# Minibinder mutations against ribosomal protein uL6

The target was bacterial large ribosomal subunit protein uL6.

Target sequence: MSRIGKNPIAIPAGVTVEVKDAVVTVKGKLGELSQEFSDVTVKIEDNQVIVERSSDYKTERAKHGLYRALINNMIVGVSEGFTKELELVGVGYRASNAGQKLDLALGYSHNIVLEIVPEVKVETISEKGKNPIVKLTSFDKQLLGQVSAKIRSFRKPEPYKGKGVKFVGEELRRKAGKSA

Starting binder: GSFTIRYYMFYVRGRVYWLTERRYRRVKALAEAELGGRPPTPREMYRYARRFIREGEVKPEEEAEEEEEEEEQ

Here is the predicted structure of the unmutated complex.
Amino acid sequence: MSRIGKNPIAIPAGVTVEVKDAVVTVKGKLGELSQEFSDVTVKIEDNQVIVERSSDYKTERAKHGLYRALINNMIVGVSEGFTKELELVGVGYRASNAGQKLDLALGYSHNIVLEIVPEVKVETISEKGKNPIVKLTSFDKQLLGQVSAKIRSFRKPEPYKGKGVKFVGEELRRKAGKSA
Amino acid sequence: GSFTIRYYMFYVRGRVYWLTERRYRRVKALAEAELGGRPPTPREMYRYARRFIREGEVKPEEEAEEEEEEEEQ
């Protein structure tokens, strides 16, 4: 009986992938990540990671897609890494860091300080005439995404004026009925 | 405004949790009770925070913010 849902992930040079006891471990030059999995089969053949499901049942289809995406992100993360940049759009908005302590001024009556784990490298960029940038780098895409989402959440962008904390390259969708 | 709100992060089973200083101090107090009254080290703070969040003794900020404001009033 052939297995359903194969979609191999190539293992690049310098990356090691091991599967043991329902845990996949991915090691590369930038770090090491592990992920528990269930209701799928994960195996390594011909220098590829293969995530398989035994049925077309909805739960197994969902987990197949999830674990394939997670494993792919682990491989890319430990080999190439991920970066997210946040732009602070607003008069008087500021960002600075002392190592992993990120200090944000976002127009509130208070400043915000985030103590960020070293697995997410924090850089702040302040140039005259340009909006402040917070640059975050990590081998762990899931961790990077959650930290960057928290920072954005302090002042989500306004649809019409664009003021707020936004991801670099983010487009704000306009409603068709607001022509102003 | 001249004051600062500080957020501490903890990575628990693949999820990031945030605690403001009030919830962070609760972790410290619970840990001190288990340590016989001595303050936890930074390494112990991380271990206790992970455990107390997992066990439901301390709620992360996104689940607890409204509740804390009500308790203060």

All structures and binding effects here were model predictions, and experiments might show otherwise.

## 1. Glu62Asn

Binder Glu62, in a loop, only grazed target Lys150. The Glu62Asn candidate came out about level with the starting binder in predicted affinity. Asn62 made no lasting contact, suggesting that little had depended on the original one. The starting binder remained the working design.

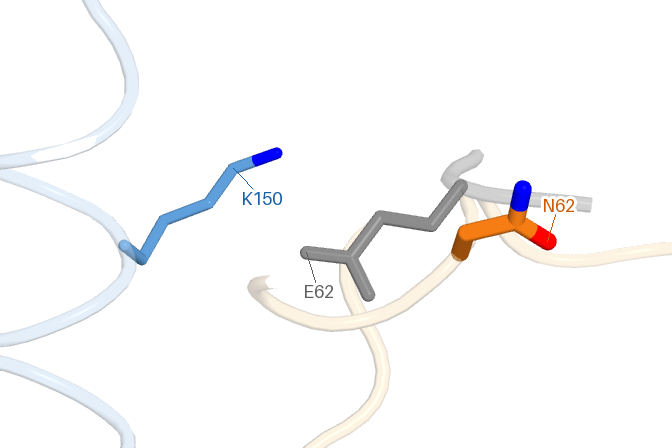
Glu62Asn, with the old side chain in gray, the new one in orange and target Lys150 in blue. These views use one predicted model apiece and draw its polar contacts as dashes; some don't hold up in repeat predictions, and the text doesn't count them.

## 2. Gly1Leu

Binder Gly1 shared a backbone hydrogen bond with target Ser109. Once Gly1Leu was introduced, the modelled interaction kept roughly its strength. Leu1 had no stable hold on the target, so that terminal bond probably contributed little. The mutation was not kept.

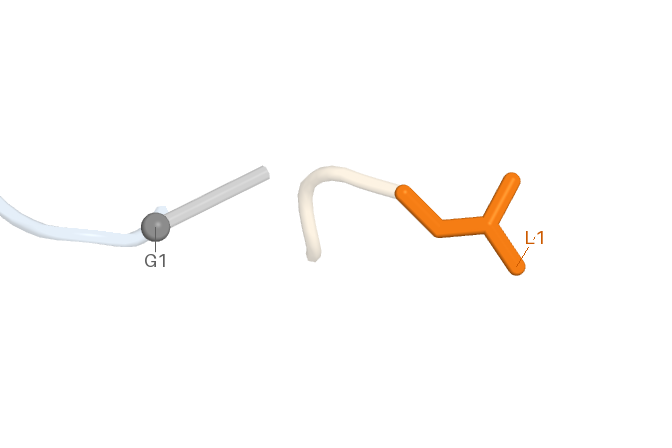
Gly1Leu, with the old binder overlaid on the new pose and no target residue near enough to draw.

## 3. Trp18Leu

Trp18, on the binder's second strand, lay against target Leu114, Val147 and Lys150. Given Trp18Leu, the binder was predicted to bind better, and this candidate became the working design.

Leu18 rested on target Lys150 and Phe154. Binder Met9 gained a backbone hydrogen bond to target Glu115 and contact with Lys150, which also formed a salt bridge with binder Glu62. Meanwhile, binder Arg6 lost its packing and salt bridge with target Glu115, and binder Tyr7 left Lys150. Removing the bulky indole may have let the first strand settle closer around Met9.

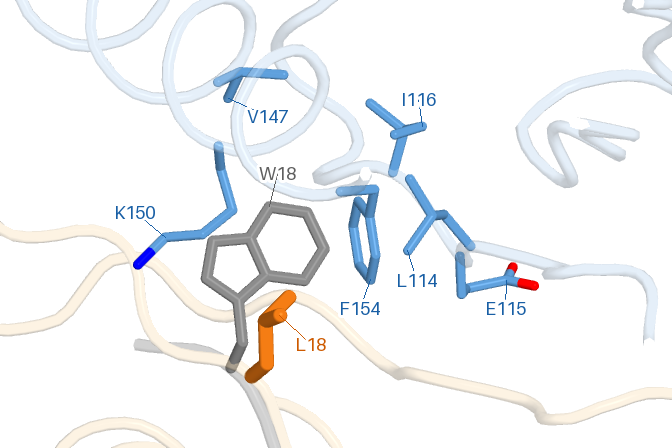
Trp18Leu among target Leu114, Glu115, Ile116, Val147, Lys150 and Phe154.

## 4. Tyr8Val

Tyr8, on the binder's first strand, leaned on target Glu115. Carrying Tyr8Val, the binder was expected to attach less firmly, and the mutation was dropped. Val8 scarcely reached Glu115. Although valine suits strands, it was probably too short to replace the ring's contact surface.

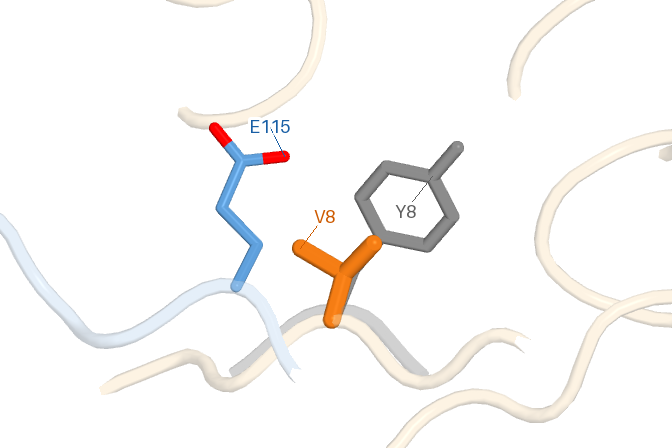
Tyr8Val beside target Glu115.

## 5. Tyr7Phe

Binder Tyr7, on the first strand, touched target Ile112, Leu114 and Phe154, while its backbone paired with Val113 and Glu115. Incorporating Tyr7Phe hardly altered computed affinity, and the working design stood. Phe7 preserved these interactions except for the Leu114 contact, suggesting that the hydroxyl was dispensable on this hydrophobic patch.

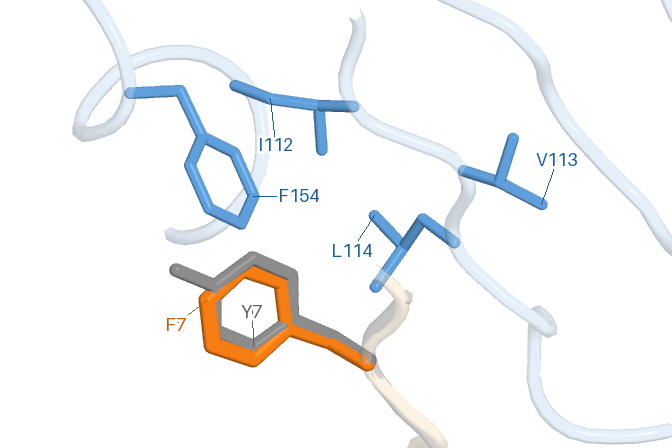
Tyr7Phe with target Ile112, Val113, Leu114 and Phe154.

## 6. Phe3Tyr/Ile5Glu/Leu18Met

Binder Phe3, in the opening loop, and Ile5, on the first strand, both touched target His110 and made backbone hydrogen bonds to Asn111, with Ile5 also pairing with Val113. Binder Leu18 met target Lys150 and Phe154. This candidate was near parity with the working design in predicted affinity and was not adopted.

Those contacts all persisted, and Glu5 added a hydrogen bond to target His110. That bond may have offset the loss of a hydrophobic side chain, but the individual effects could not be separated.

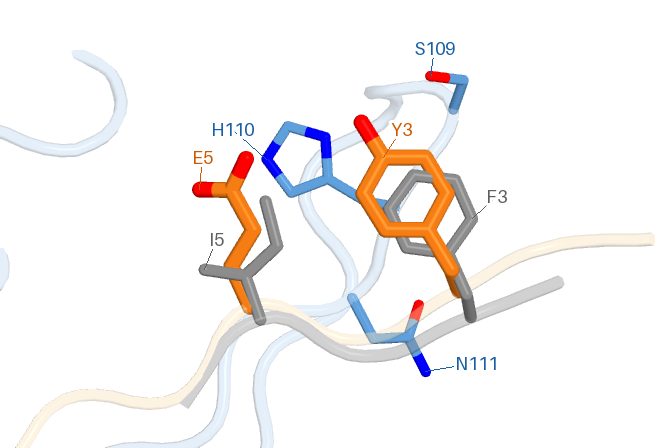
Ile5Glu and Phe3Tyr near target Ser109, His110 and Asn111.

## 7. Ser2Thr/Tyr7Ile/Arg15Asn

The binder's loop residue Ser2 brushed target Ser109, and its second-strand Arg15 brushed target Gln146. Its Tyr7 covered target Ile112, Leu114 and Phe154. Once these mutations were introduced, the predicted interaction stayed about as strong, and none was retained.

Thr2 and Asn15 remained peripheral, while Ile7 reproduced the tyrosine's packing and backbone bonds. The patch apparently accepted a branched aliphatic side chain as well as a ring.

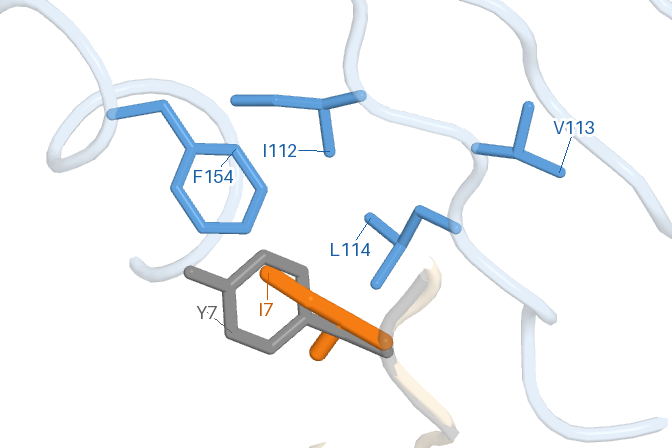
Tyr7Ile with target Ile112, Val113, Leu114 and Phe154.

## 8. Ser2Glu/Phe3Tyr/Leu18Trp

Binder Ser2 skimmed target Ser109, binder Phe3 engaged target His110 and Asn111, and binder Leu18 sat on target Lys150 and Phe154. Given these mutations, the binder was predicted to bind worse, so the working design was unchanged.

Glu2 made no steady contact, and Tyr3 behaved like phenylalanine. Trp18 touched target Leu114 and Lys150 but not Phe154. Binder Tyr7 regained Lys150, binder Met9 exchanged Lys150 for target Val117, and binder Tyr11 hydrogen-bonded to target Asp140. Candidate 3 made tryptophan the likeliest cause, although the accompanying mutations could have contributed.

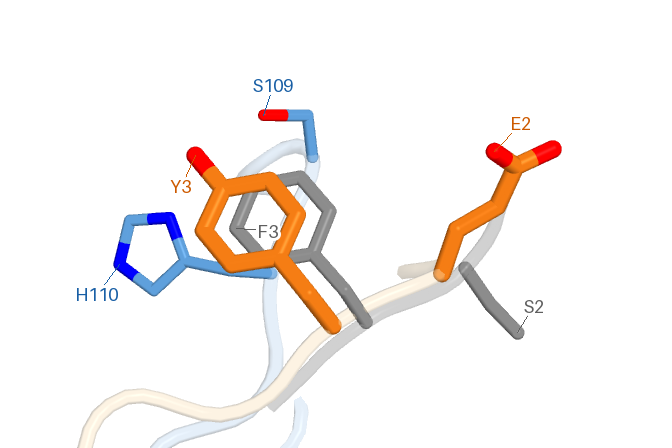
Phe3Tyr and Ser2Glu near target Ser109 and His110.

## 9. Arg6Ala/Phe10Met/Tyr11Val

On the binder's first strand, Arg6 and Phe10 lightly touched target Val113 and Val117, respectively, and Tyr11 rested on target Leu143. Carrying the replacements, the binder was expected to hold less firmly, and the candidate was discarded.

Ala6 and Met10 stayed marginal, while Val11 only grazed target Val117 and Leu143. Reduced packing against Leu143 was a plausible cause, though Tyr11Val was not tested alone.

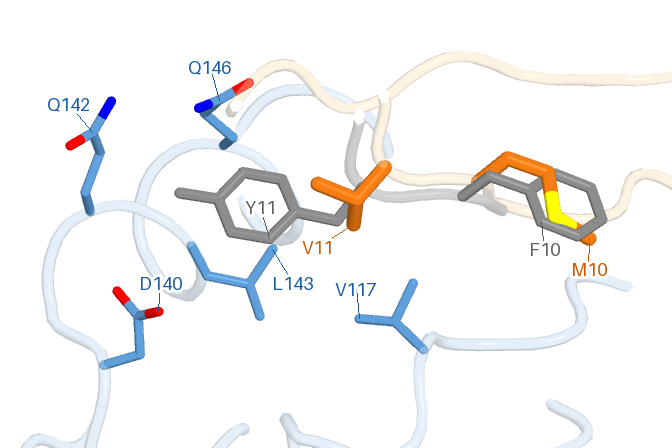
Tyr11Val and Phe10Met with target Val117, Asp140, Gln142, Leu143 and Gln146.

## 10. Thr4Pro/Val16Leu/Val27Ala

Binder Thr4, just before the first strand, touched target Val113. Binder Val16, on the second strand, met target Gln146 through packing and a backbone hydrogen bond. Val27, in the binder's first helix, had no stable target contact. Incorporating the mutations boosted predicted affinity, and all passed into the working design.

Pro4 touched target Asn111 as well as Val113. Leu16 kept the Gln146 interactions and extended to target Val147 and Lys150, while Ala27 stayed off the interface. Binder Tyr46 reached target Val117 and hydrogen-bonded to Glu119. Binder Glu63 took over the Lys150 salt bridge from Glu62, and binder Phe3 released target His110 and Asn111. Leucine's longer reach and proline's rigidity may both have helped, but neither was isolated.

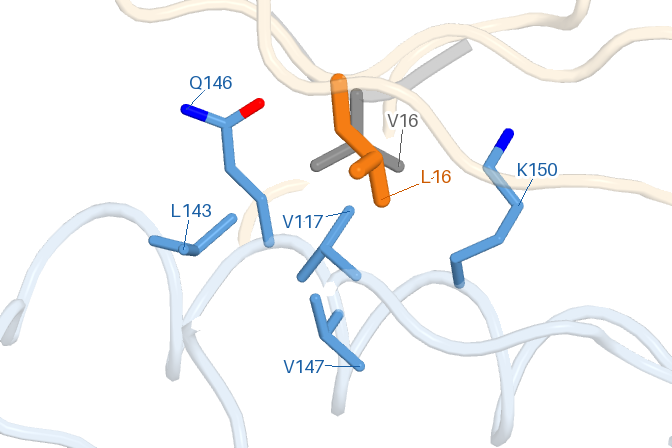
Val16Leu among target Val117, Leu143, Gln146, Val147 and Lys150.

## 11. Ala64Ser

Ala64, in the binder's acidic tail, made only glancing contact with target Lys150. The Ala64Ser candidate roughly matched the working design in predicted affinity and was set aside. Ser64 found no steady target partner, so its hydroxyl presumably added nothing.

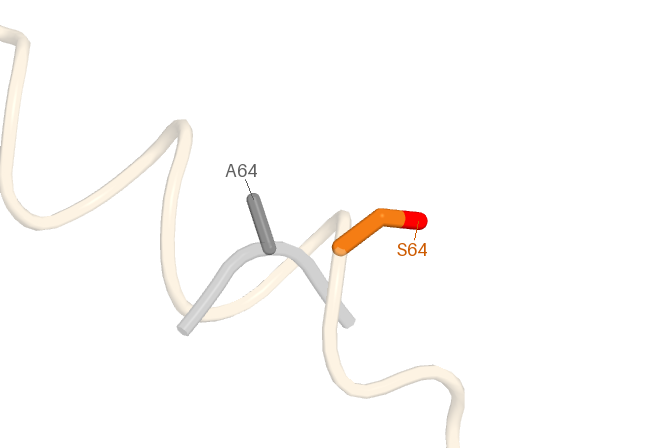
Ala64Ser, with the old binder superimposed on the new pose and no target residue within drawing range.

## 12. Tyr7Phe

Binder Tyr7 still lay on target Ile112, Leu114 and Phe154. Once Tyr7Phe was introduced into this newer background, the modelled binding strength persisted largely unaltered, and tyrosine stayed. Phe7 retained the packing and backbone bonds, again suggesting an unneeded hydroxyl. The salt bridge from binder Glu63 to target Lys150 disappeared without evident cost.

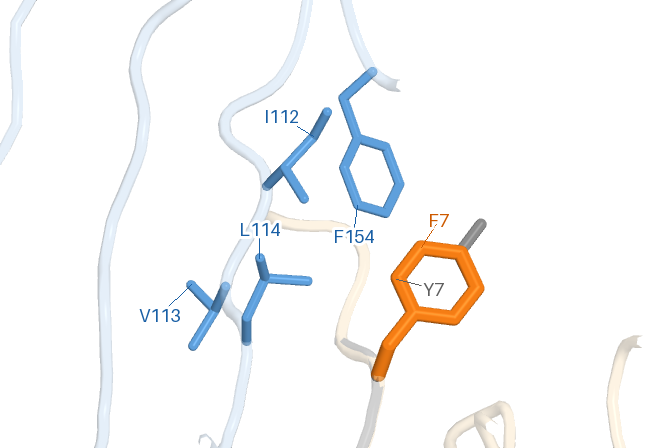
Tyr7Phe beside target Ile112, Val113, Leu114 and Phe154.

## 13. Glu70Ile

Glu70, in the binder's tail, just reached target Gly145. Given Glu70Ile, the binder was predicted to bind much as before, and the mutation was not kept. Ile70 made no lasting contact, the pose shifted, and binder Glu63 again lost its bridge to target Lys150. The tail seemed to offer little anchorage.

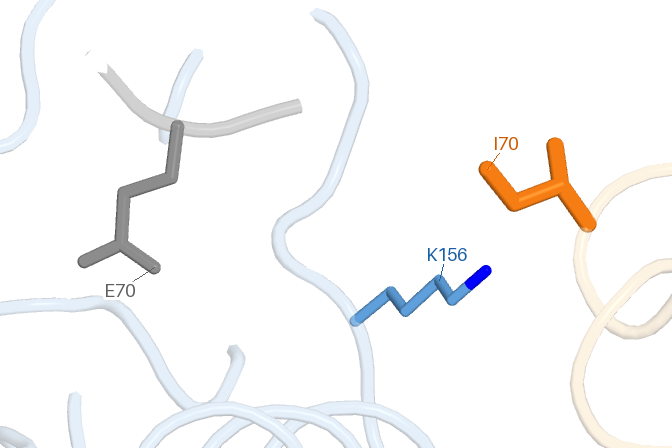
Glu70Ile near target Lys156, with the old binder overlaid on the new pose.

## 14. Pro4Thr/Tyr11Leu/Leu16Val

Binder Pro4 touched target Asn111 and Val113, binder Tyr11 met target Leu143, and binder Leu16 spanned target Gln146, Val147 and Lys150. Carrying these mutations, the binder was expected to attach less firmly, so the working design stood.

Thr4 lost Asn111 and Val16 lost Val147, whereas Leu11 still reached Leu143. In the shifted pose, binder Phe3 regained target His110 and Asn111, and binder Met9 replaced Tyr7 on target Leu114. Binder Arg6 moved away from the like-charged target Lys101, and binder Glu63 lost its salt bridge. Undoing the packing gained in candidate 10 probably mattered, though Tyr11Leu could also have contributed.

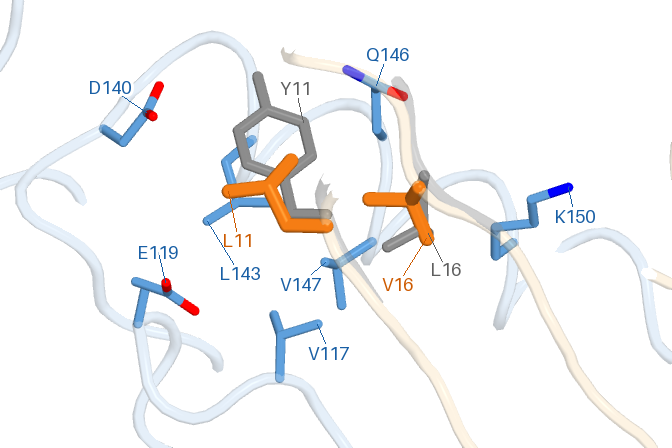
Leu16Val and Tyr11Leu with target residues including Leu143, Gln146, Val147 and Lys150.

## 15. Glu72His

Glu72, near the binder's C-terminus, had no regular contact with the target. Incorporating Glu72His left computed affinity essentially unchanged, and it was not adopted. His72 was equally unengaged, which probably explained why removing the negative charge mattered so little.

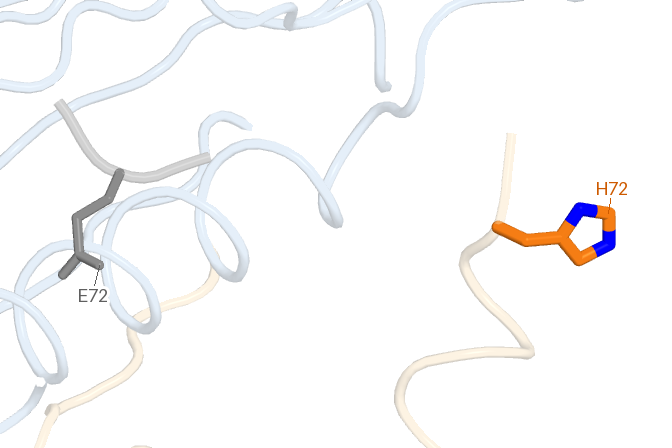
Glu72His, with the old binder laid over the new pose and no target residue close enough to show.

## The resulting design and what the predictions favored

Candidate 10 was the best overall. It carried Thr4Pro/Val16Leu/Trp18Leu/Val27Ala, had a confidently modelled interface, and was predicted to bind far better than the starting binder.

Final binder: GSFPIRYYMFYVRGRLYLLTERRYRRAKALAEAELGGRPPTPREMYRYARRFIREGEVKPEEEAEEEEEEEEQ

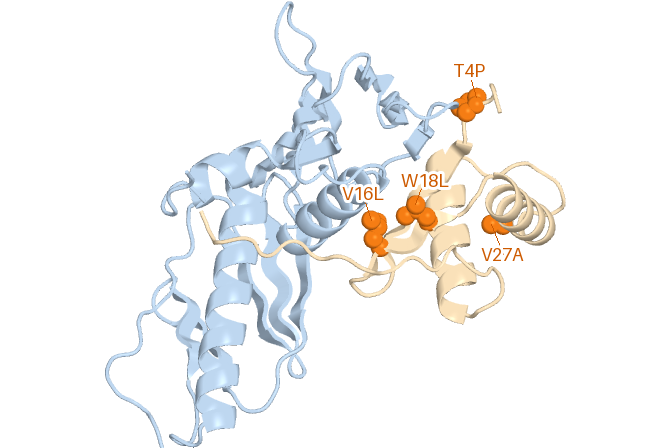
The final complex, with the target in pale blue, the binder in pale orange and the side chains changed from the start as orange spheres.

The predictions favored a binder strand whose backbone, at positions 5, 7 and 9, paired with target Asn111, Val113 and Glu115. Position 7 covered target Ile112, Leu114 and Phe154 with tyrosine, and appeared to accept phenylalanine or isoleucine. Binder Tyr8 supplied a broad surface against target Glu115, flexible Met9 reached target Ile116, Val147 and Lys150, and Tyr11 covered target Leu143. Binder Tyr46 added packing on target Val117 and Pro118 and a hydrogen bond to Glu119.

Facing the target helix, the predictions favored a medium-sized hydrophobic residue at binder position 18, where leucine gave the only gain traced to a single mutation. Leu16 and Pro4 were favored as part of a group. The choices to avoid were tryptophan at 18, valine at 8 and, less certainly, smaller side chains at 11 or 16. Mutations confined to the binder's first residue or acidic tail offered no predicted benefit.